# Reading a nanobody interface on a cupin domain, one mutation at a time

The most distinctive residue of this site is an arginine, carried on a strand near the start of the target chain and met by acidic side chains from the binder. The target is a bacterial cupin type-2 domain-containing protein; cupins are built around a small beta barrel. The binder is a nanobody, a single antibody domain that makes contact mainly through three loops, CDR1, CDR2 and CDR3. All structures and binding outcomes here were computed from predicted interfaces, and none has been measured.

Target sequence: MSSFRARWDDLPEREVLTNNFRTAMTGKETGVNRIRWIHPTVVPTHSHPDCEQTVIVTKGRIIFTVEDDEFTLEPGEIAILPRNVPHGGRSIEGEAEFIEIFAPTRIENLLGFVGSSSMPDPDEGTGA

Starting nanobody, the first template: EVQLVESGGGLVQAGGSLRLSCVASGITFKLDDMAWYRQPPGNERDWVATILNDETYYADSVKGRFTVSRDNAKNTLYLQMNSLEPEDTATYYCWDDVLQIWGQGTLVTVSS

In silico complex, binder last:
Amino acid sequence: MSSFRARWDDLPEREVLTNNFRTAMTGKETGVNRIRWIHPTVVPTHSHPDCEQTVIVTKGRIIFTVEDDEFTLEPGEIAILPRNVPHGGRSIEGEAEFIEIFAPTRIENLLGFVGSSSMPDPDEGTGA
Amino acid sequence: EVQLVESGGGLVQAGGSLRLSCVASGITFKLDDMAWYRQPPGNERDWVATILNDETYYADSVKGRFTVSRDNAKNTLYLQMNSLEPEDTATYYCWDDVLQIWGQGTLVTVSS
Repeated sequence: MSSFRARWDDLPEREVLTNNFRTAMTGKETGVNRIRWIHPTVVPTHSHPDCEQTVIVTKGRIIFTVEDDEFTLEPGEIAILPRNVPHGGRSIEGEAEFIEIFAPTRIENLLGFVGSSSMPDPDEGTGA
Repeated sequence: EVQLVESGGGLVQAGGSLRLSCVASGITFKLDDMAWYRQPPGNERDWVATILNDETYYADSVKGRFTVSRDNAKNTLYLQMNSLEPEDTATYYCWDDVLQIWGQGTLVTVSS
């Protein structure tokens, strides 16, 4: 790991679902993503048997569904989803952003520690 | 609603080949960040192979024998397994990193 800190805007962002963009930085225990939705975005209901997920809205509004409930999350609001709790979401309008945290992370099972899905090695950027 | 469904497992003799499929449904996404894991009987789930933004990565135990690929038109991830060994016996799972979800698994048994 070449750095203990980063700015979201300095890390690679990729469209991972239609109108759904992810930037990630992960440690050995937790994975942290900044998610940006552009309307329309839909994430259908799903659940995670292996991890807990936290969602923190930082910009705009989203509709979040948890089990049989549906509600709007606004900036500063938080949802915490234990293992096996079904959830999903959709955009309302314009652009929204939120931070999502997974504990434990599985990114180390893919390629070790990366920021976003494939954070470049800092040495690859030097001199180029 | 979102589902990953594996298929193609079965009984095969050592030295043989199998091709596993993982079909994604209930969402339109790019199969860019996905992986295969396997769980040998009585053991924990082990990483096998990953496709991440068009790059492929493999556990040392399967390198050169297994190949991951995808067909986005069919929303399907594949694992081609060649030169199978009894140690490859396991339930194989596909996994999607974006939603952090697993498939149901498909059993592969390699007989000596």

Residue numbers simply count along each chain as shown, not by an antibody numbering scheme. The arginine is target Arg14. In the starting model, binder Asp32 and Asp33 in CDR1 form salt bridges with it, and Asp33 also pairs with target Arg22, as does Asp97 in CDR3. Around these charges lie greasy contacts: binder Val98 against target Val16 and Leu17, and binder Leu99 and Ile101 against target His46. Each candidate below changes the current template, which is replaced only when a candidate is predicted to bind better.

## 1. Asparagine 53 to lysine

Binder Asn53 sits in CDR2, where its small, neutral, polar side chain rested against target Arg14. The mutation put a long, positively charged side chain there. It is predicted to be severely damaging, so the template stayed as it was. The model could not place Lys53 reliably. A likely reason is charge: lysine and arginine repel each other.

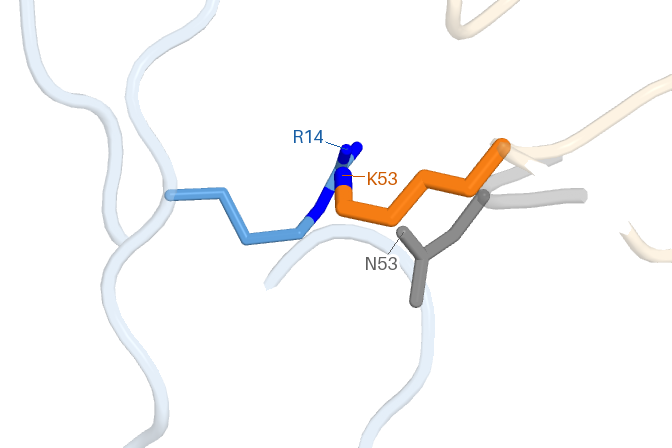
Asparagine 53 to lysine beside target Arg14, with the old side chain gray, the new one orange and the target blue; the variant is laid onto the earlier pose. These views use one predicted model apiece and draw its polar contacts as dashes; some don't hold up in repeat predictions, and the text doesn't count them.

## 2. Leucine 99 to valine and glutamine 100 to asparagine

Both mutations fall in CDR3. Leu99 lay against target His46, while its backbone hydrogen-bonded to His48. Gln100 touched His48 and Phe102. Predicted binding was far weaker with the pair, and the template was kept. Neither new side chain had a dependable position. Both are shorter than the originals, so lost reach is a plausible cause, though the two effects cannot be separated.

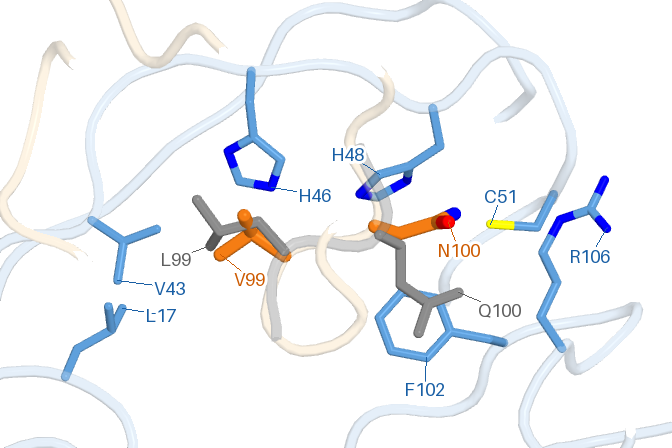
Leucine 99 to valine and glutamine 100 to asparagine, laid onto the earlier pose, near target His46, His48 and Phe102.

## 3. Glycine 26 to tyrosine and isoleucine 101 to leucine

Gly26, in CDR1, made only slight contact with target Pro44. Ile101, in CDR3, packed against His46. This candidate introduced a large aromatic ring at the first position and a differently branched side chain of equal size at the second. A loss in affinity was predicted, and the template did not change. With no reliable placement for either residue, the contacts offer no firm explanation; the bulk added at position 26 may have been hard to fit.

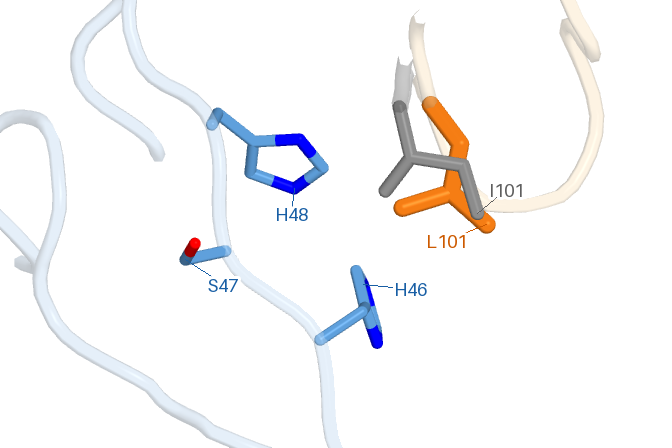
Isoleucine 101 to leucine near target His46, Ser47 and His48.

## 4. Leucine 52 to serine and asparagine 53 to glutamine

These neighbors belong to CDR2. Leu52 covered target Leu111, and Asn53 lay against Arg14. The double mutation is predicted to diminish binding, so neither change was carried forward. The new side chains could not be positioned with confidence. Serine is small and polar, and probably a poor partner for a leucine, but the glutamine may have contributed too.

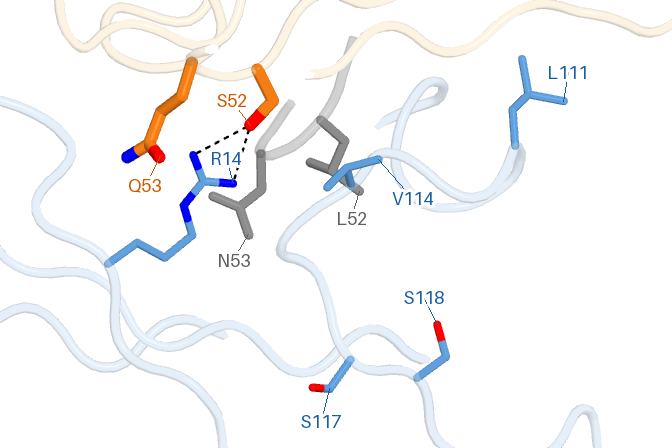
Leucine 52 to serine and asparagine 53 to glutamine near target Arg14 and Leu111.

## 5. Isoleucine 27 to methionine and tyrosine 57 to serine

Ile27 in CDR1 touched target Leu17 and Pro44; Tyr57 in CDR2 rested on Leu111. Together the mutations are predicted to be tolerated, with affinity about level, and the template was retained. Met27 kept Pro44 but not Leu17, Ser57 had no lasting contact, and framework residue Trp102 lost its packing against Pro49 and Asp50. The contacts do not explain why so many losses carried no clear predicted cost.

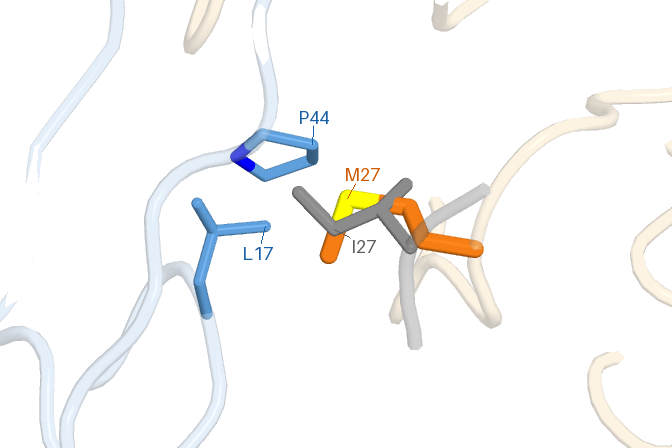
Isoleucine 27 to methionine near target Leu17 and Pro44.

## 6. Aspartate 33 to glutamine and valine 98 to tryptophan

Asp33 in CDR1 formed salt bridges with target Arg14 and Arg22. Val98 in CDR3 filled a small space against Val16 and Leu17. The candidate removed the negative charge and greatly enlarged the valine. Predicted affinity was much lower, leaving the template in place, and neither new residue settled into a trustworthy position. Losing an acid that faced two arginines is a likely contributor, but the tryptophan's bulk could matter as much.

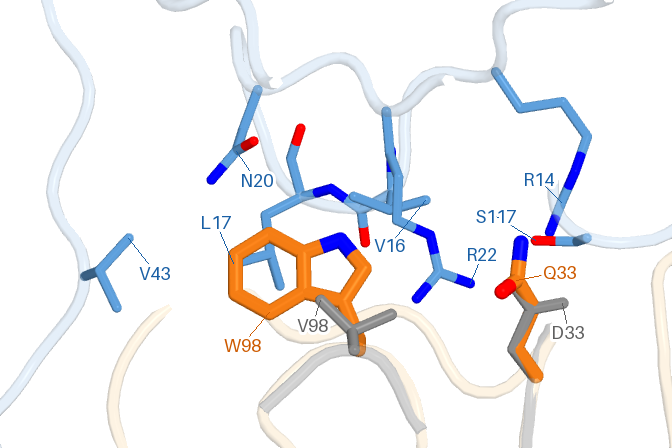
Aspartate 33 to glutamine and valine 98 to tryptophan, laid onto the earlier pose, near target Arg14, Val16, Leu17 and Arg22.

## 7. Threonine 50 to isoleucine and glutamine 100 to valine

Thr50 in CDR2 touched target Leu110, while Gln100 in CDR3 lay against His48 and Phe102. Exchanging both polar residues for greasy ones is predicted to be roughly neutral, and the template was not replaced. The pose shifted. Ile50 met Ile107 and Leu111, and Val100 kept its old partners while adding Arg106. Elsewhere, Asn53 gained a hydrogen bond to Arg14, but Trp95 and Trp102 lost contact with Arg106. These gains and losses may offset each other.

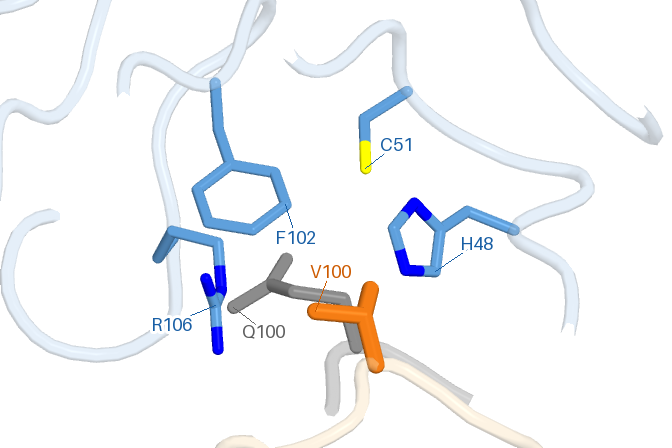
Glutamine 100 to valine near target His48, Cys51, Phe102 and Arg106.

## 8. Glutamate 55 to lysine

Glu55, in CDR2, had no lasting contact with the target. This mutation reversed its charge. It is predicted to be advantageous, and the lysine entered the template. In a shifted pose, Lys55 packed against target Pro122. Nearby, Leu52 reached Met119, and the side chain of Tyr57 touched Pro122 and hydrogen-bonded to the backbone of Pro120. The adjoining target stretch contains Asp121, Asp123 and Glu124, so a positive charge probably suits it better than a negative one.

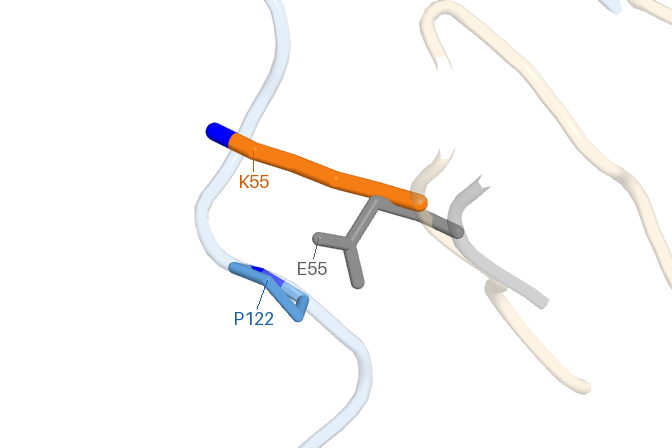
Glutamate 55 to lysine beside target Pro122.

## 9. Threonine 28 to aspartate and leucine 52 to tyrosine

Thr28 in CDR1 only grazed target Leu17. In the new template, Leu52 in CDR2 packed against Leu110 and Met119. The paired mutations are predicted to boost binding, and both were carried forward. Asp28 hydrogen-bonded to Thr18, while Tyr52 spread over Arg14, Ile107, Leu111 and Met119. Tyr57 also reached Met119 but gave up its bond to the Pro120 backbone. Tyrosine's larger aromatic surface may help, though the aspartate could share the credit.

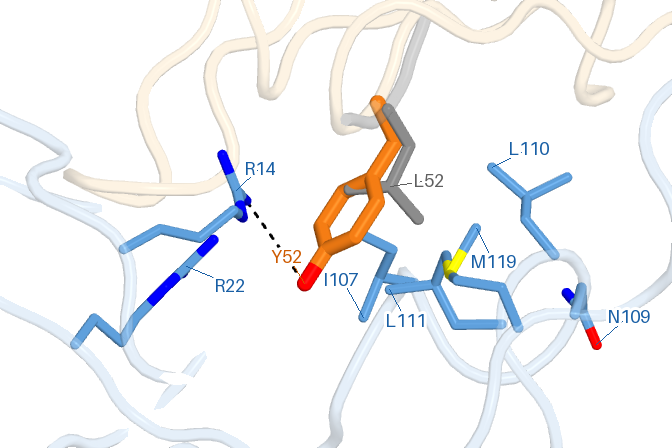
Leucine 52 to tyrosine among target Arg14, Ile107, Leu111 and Met119.

## 10. Leucine 99 to tyrosine

In this template, Leu99 of CDR3 still packed against target His46. Here it alone was changed, to a larger aromatic residue with a polar hydroxyl. The prediction was a large loss, and the template was left unaltered. Tyr99 had no dependable position. Its extra size may simply not fit where leucine did.

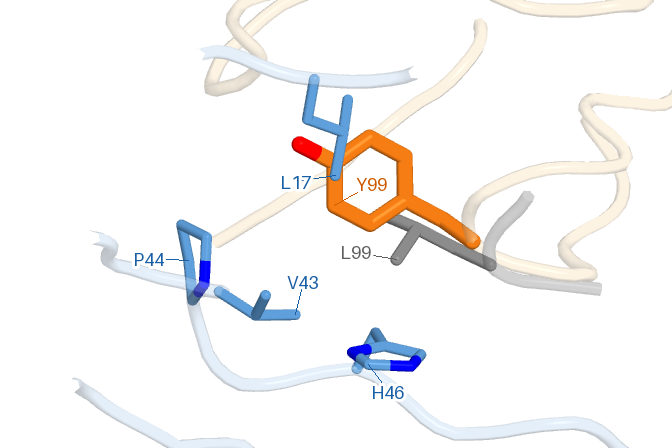
Leucine 99 to tyrosine, laid onto the earlier pose, near target Leu17, Val43, Pro44 and His46.

## 11. Lysine 30 to glutamine and leucine 99 to tyrosine

The same tyrosine was paired with a change in CDR1, where Lys30 lay along target Val16 and Leu17. Leu99 again started against His46. Predicted binding was far weaker, so the template stood. Neither replacement could be placed reliably. Since tyrosine 99 alone was already predicted to be strongly damaging, it may account for this result; the effect of glutamine 30 remains unknown.

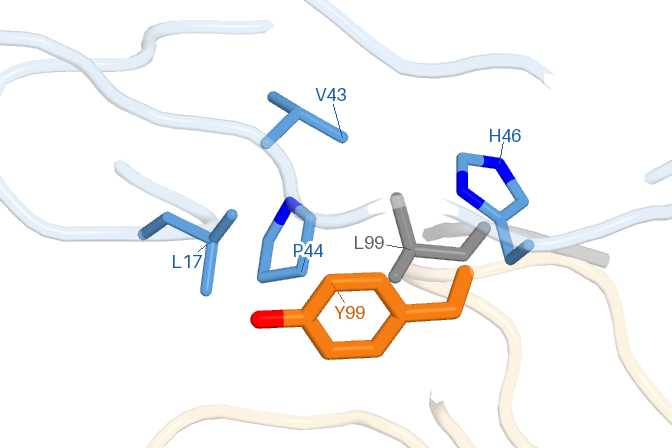
Leucine 99 to tyrosine near target Leu17, Val43, Pro44 and His46.

## 12. Isoleucine 27 to tyrosine and tryptophan 95 to tyrosine

Ile27 in CDR1 touched target Leu17 and Pro44, and Trp95 in CDR3 lay against Arg106. The two tyrosines are predicted to be highly damaging together, and the template remained. Tyr27 kept only Pro44, while Tyr95 held on to Arg106. In the shifted pose, the backbone of Asp97 gained a hydrogen bond to Arg22, but Asp32 lost its salt bridge with Arg14 and Asp28 its bond to Thr18. Those lost polar links plausibly explain part of the drop.

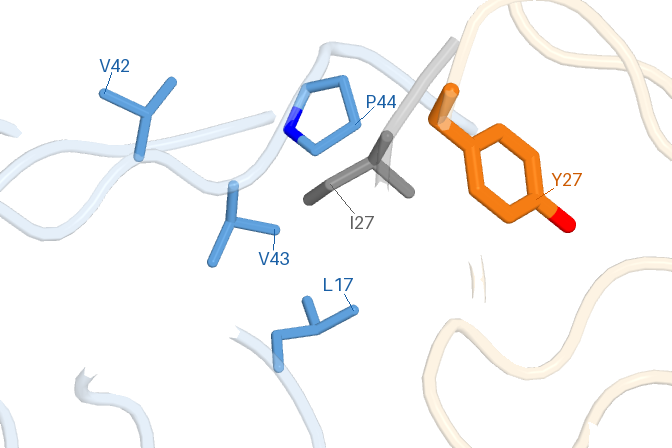
Isoleucine 27 to tyrosine near target Leu17, Val42, Val43 and Pro44.

## 13. Threonine 56 to leucine and valine 98 to tyrosine

Thr56 in CDR2 shared a backbone-to-backbone hydrogen bond with target Asp123 and touched Thr126. Val98 in CDR3 packed against Val16 and Leu17. With both enlarged, predicted affinity was lower, and the template was unchanged. Yet contacts grew: Leu56 kept the backbone bond and spread over Gly125 to Gly127, while Tyr98 added Asn20, Arg22 and Ile35, with a hydrogen bond to Asn20. Asp32, however, lost its salt bridge with Arg14, which may have outweighed the gains.

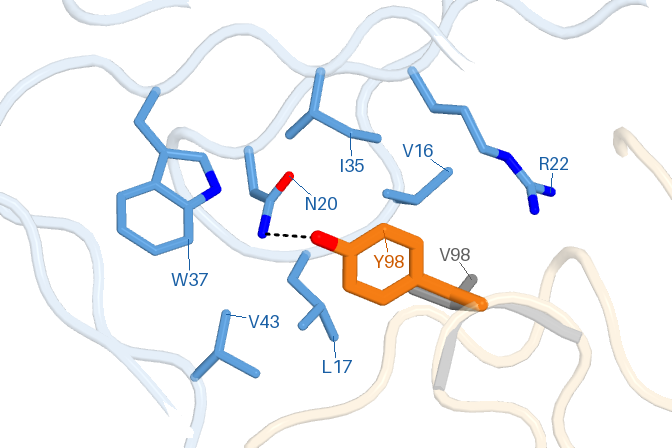
Valine 98 to tyrosine near target Val16, Leu17, Asn20, Arg22 and Ile35.

## 14. Aspartate 54 to serine and valine 98 to phenylalanine

Asp54 in CDR2 brushed target Thr126, Gly127 and Ala128; Val98 again faced Val16 and Leu17. This combination brought a large predicted loss, and the template was preserved. Ser54 had no steady contact. Phe98 kept both valine partners and added Asn20 and Arg22, and the Leu99 backbone gained a bond to His48. Asp28 lost its bond to Thr18, but the contacts do not account for so large a drop.

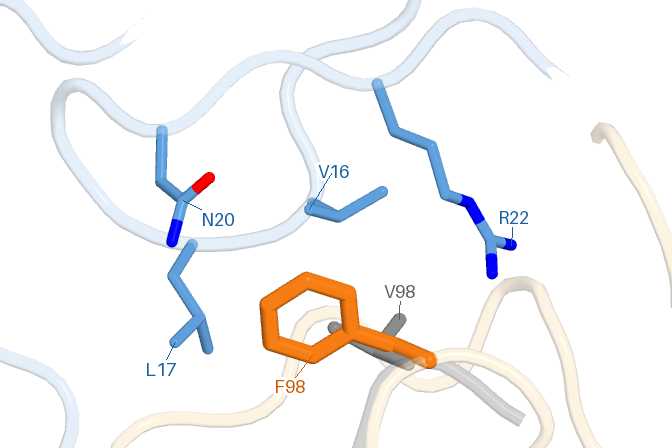
Valine 98 to phenylalanine near target Val16, Leu17, Asn20 and Arg22.

## 15. Isoleucine 101 to threonine

Ile101 in CDR3 packed its greasy side chain against target His46. Threonine is also branched, but smaller and more polar. This single mutation is predicted to be severely damaging, so isoleucine stayed in the template. Thr101 could not be placed with confidence. Loss of greasy surface is the simplest likely reason.

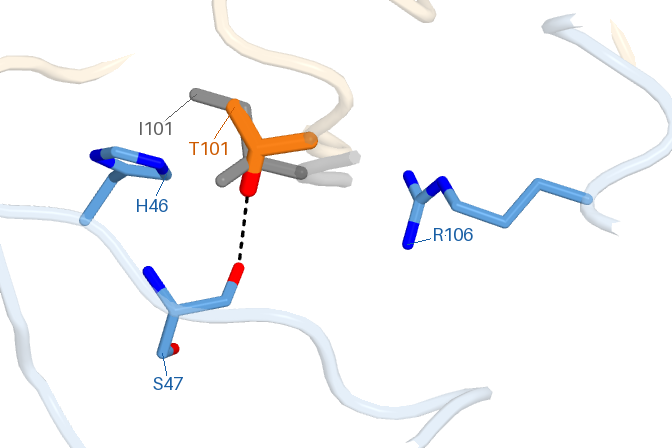
Isoleucine 101 to threonine near target His46, Ser47 and Arg106.

## 16. Valine 98 to arginine

Val98 was changed alone here, from a compact greasy residue beside target Val16 and Leu17 to a long, charged one. Predicted binding was much weaker, and valine was kept. Arg98 found no reliable position. Its positive charge probably suits neither the greasy neighbors nor nearby Arg22.

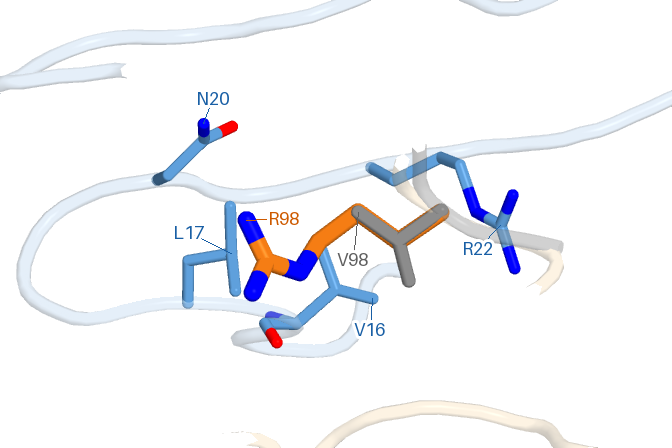
Valine 98 to arginine, laid onto the earlier pose, near target Val16, Leu17, Asn20 and Arg22.

## The best design

The template from candidate 9 remained the best. It differs from the start by threonine 28 to aspartate, leucine 52 to tyrosine and glutamate 55 to lysine. Its predicted affinity is far higher than the starting design's, although confidence in the modelled interface is only moderate.

Final sequence: EVQLVESGGGLVQAGGSLRLSCVASGIDFKLDDMAWYRQPPGNERDWVATIYNDKTYYADSVKGRFTVSRDNAKNTLYLQMNSLEPEDTATYYCWDDVLQIWGQGTLVTVSS

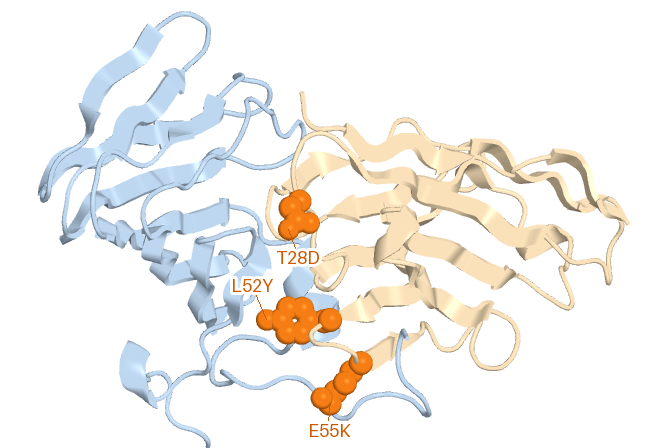
The whole final complex, with the target pale blue, the binder pale orange and the changed side chains as orange spheres.

## What this target wants from a binder

The predictions favor acids facing the target's arginines: Asp32 and Asp33 toward Arg14, with Asp33 and Asp97 toward Arg22. Only Asp33 was itself replaced, and then alongside another change. Near Arg14, position 53 favors asparagine; lysine alone was strongly disfavored.

In CDR3, position 98 favors compact, greasy valine. Arginine failed alone in the predictions, and the three aromatic replacements failed in pairs. Position 99 favors leucine, with tyrosine clearly disfavored and shorter valine doubtful. Position 101 favors isoleucine over threonine, while leucine was tested only in a pair. Position 100 appears more forgiving, since valine was tolerated beside a second change.

In CDR2, lysine 55 has the clearest support, having been tested alone beside an acidic stretch. Tyrosine 52 looks favorable for its broad contacts, but it arrived with aspartate 28, so their shares are unknown. Above all, the predictions caution against adding bulk at positions 98 and 99 or positive charge near the arginines, and against judging a design by its number of contacts alone.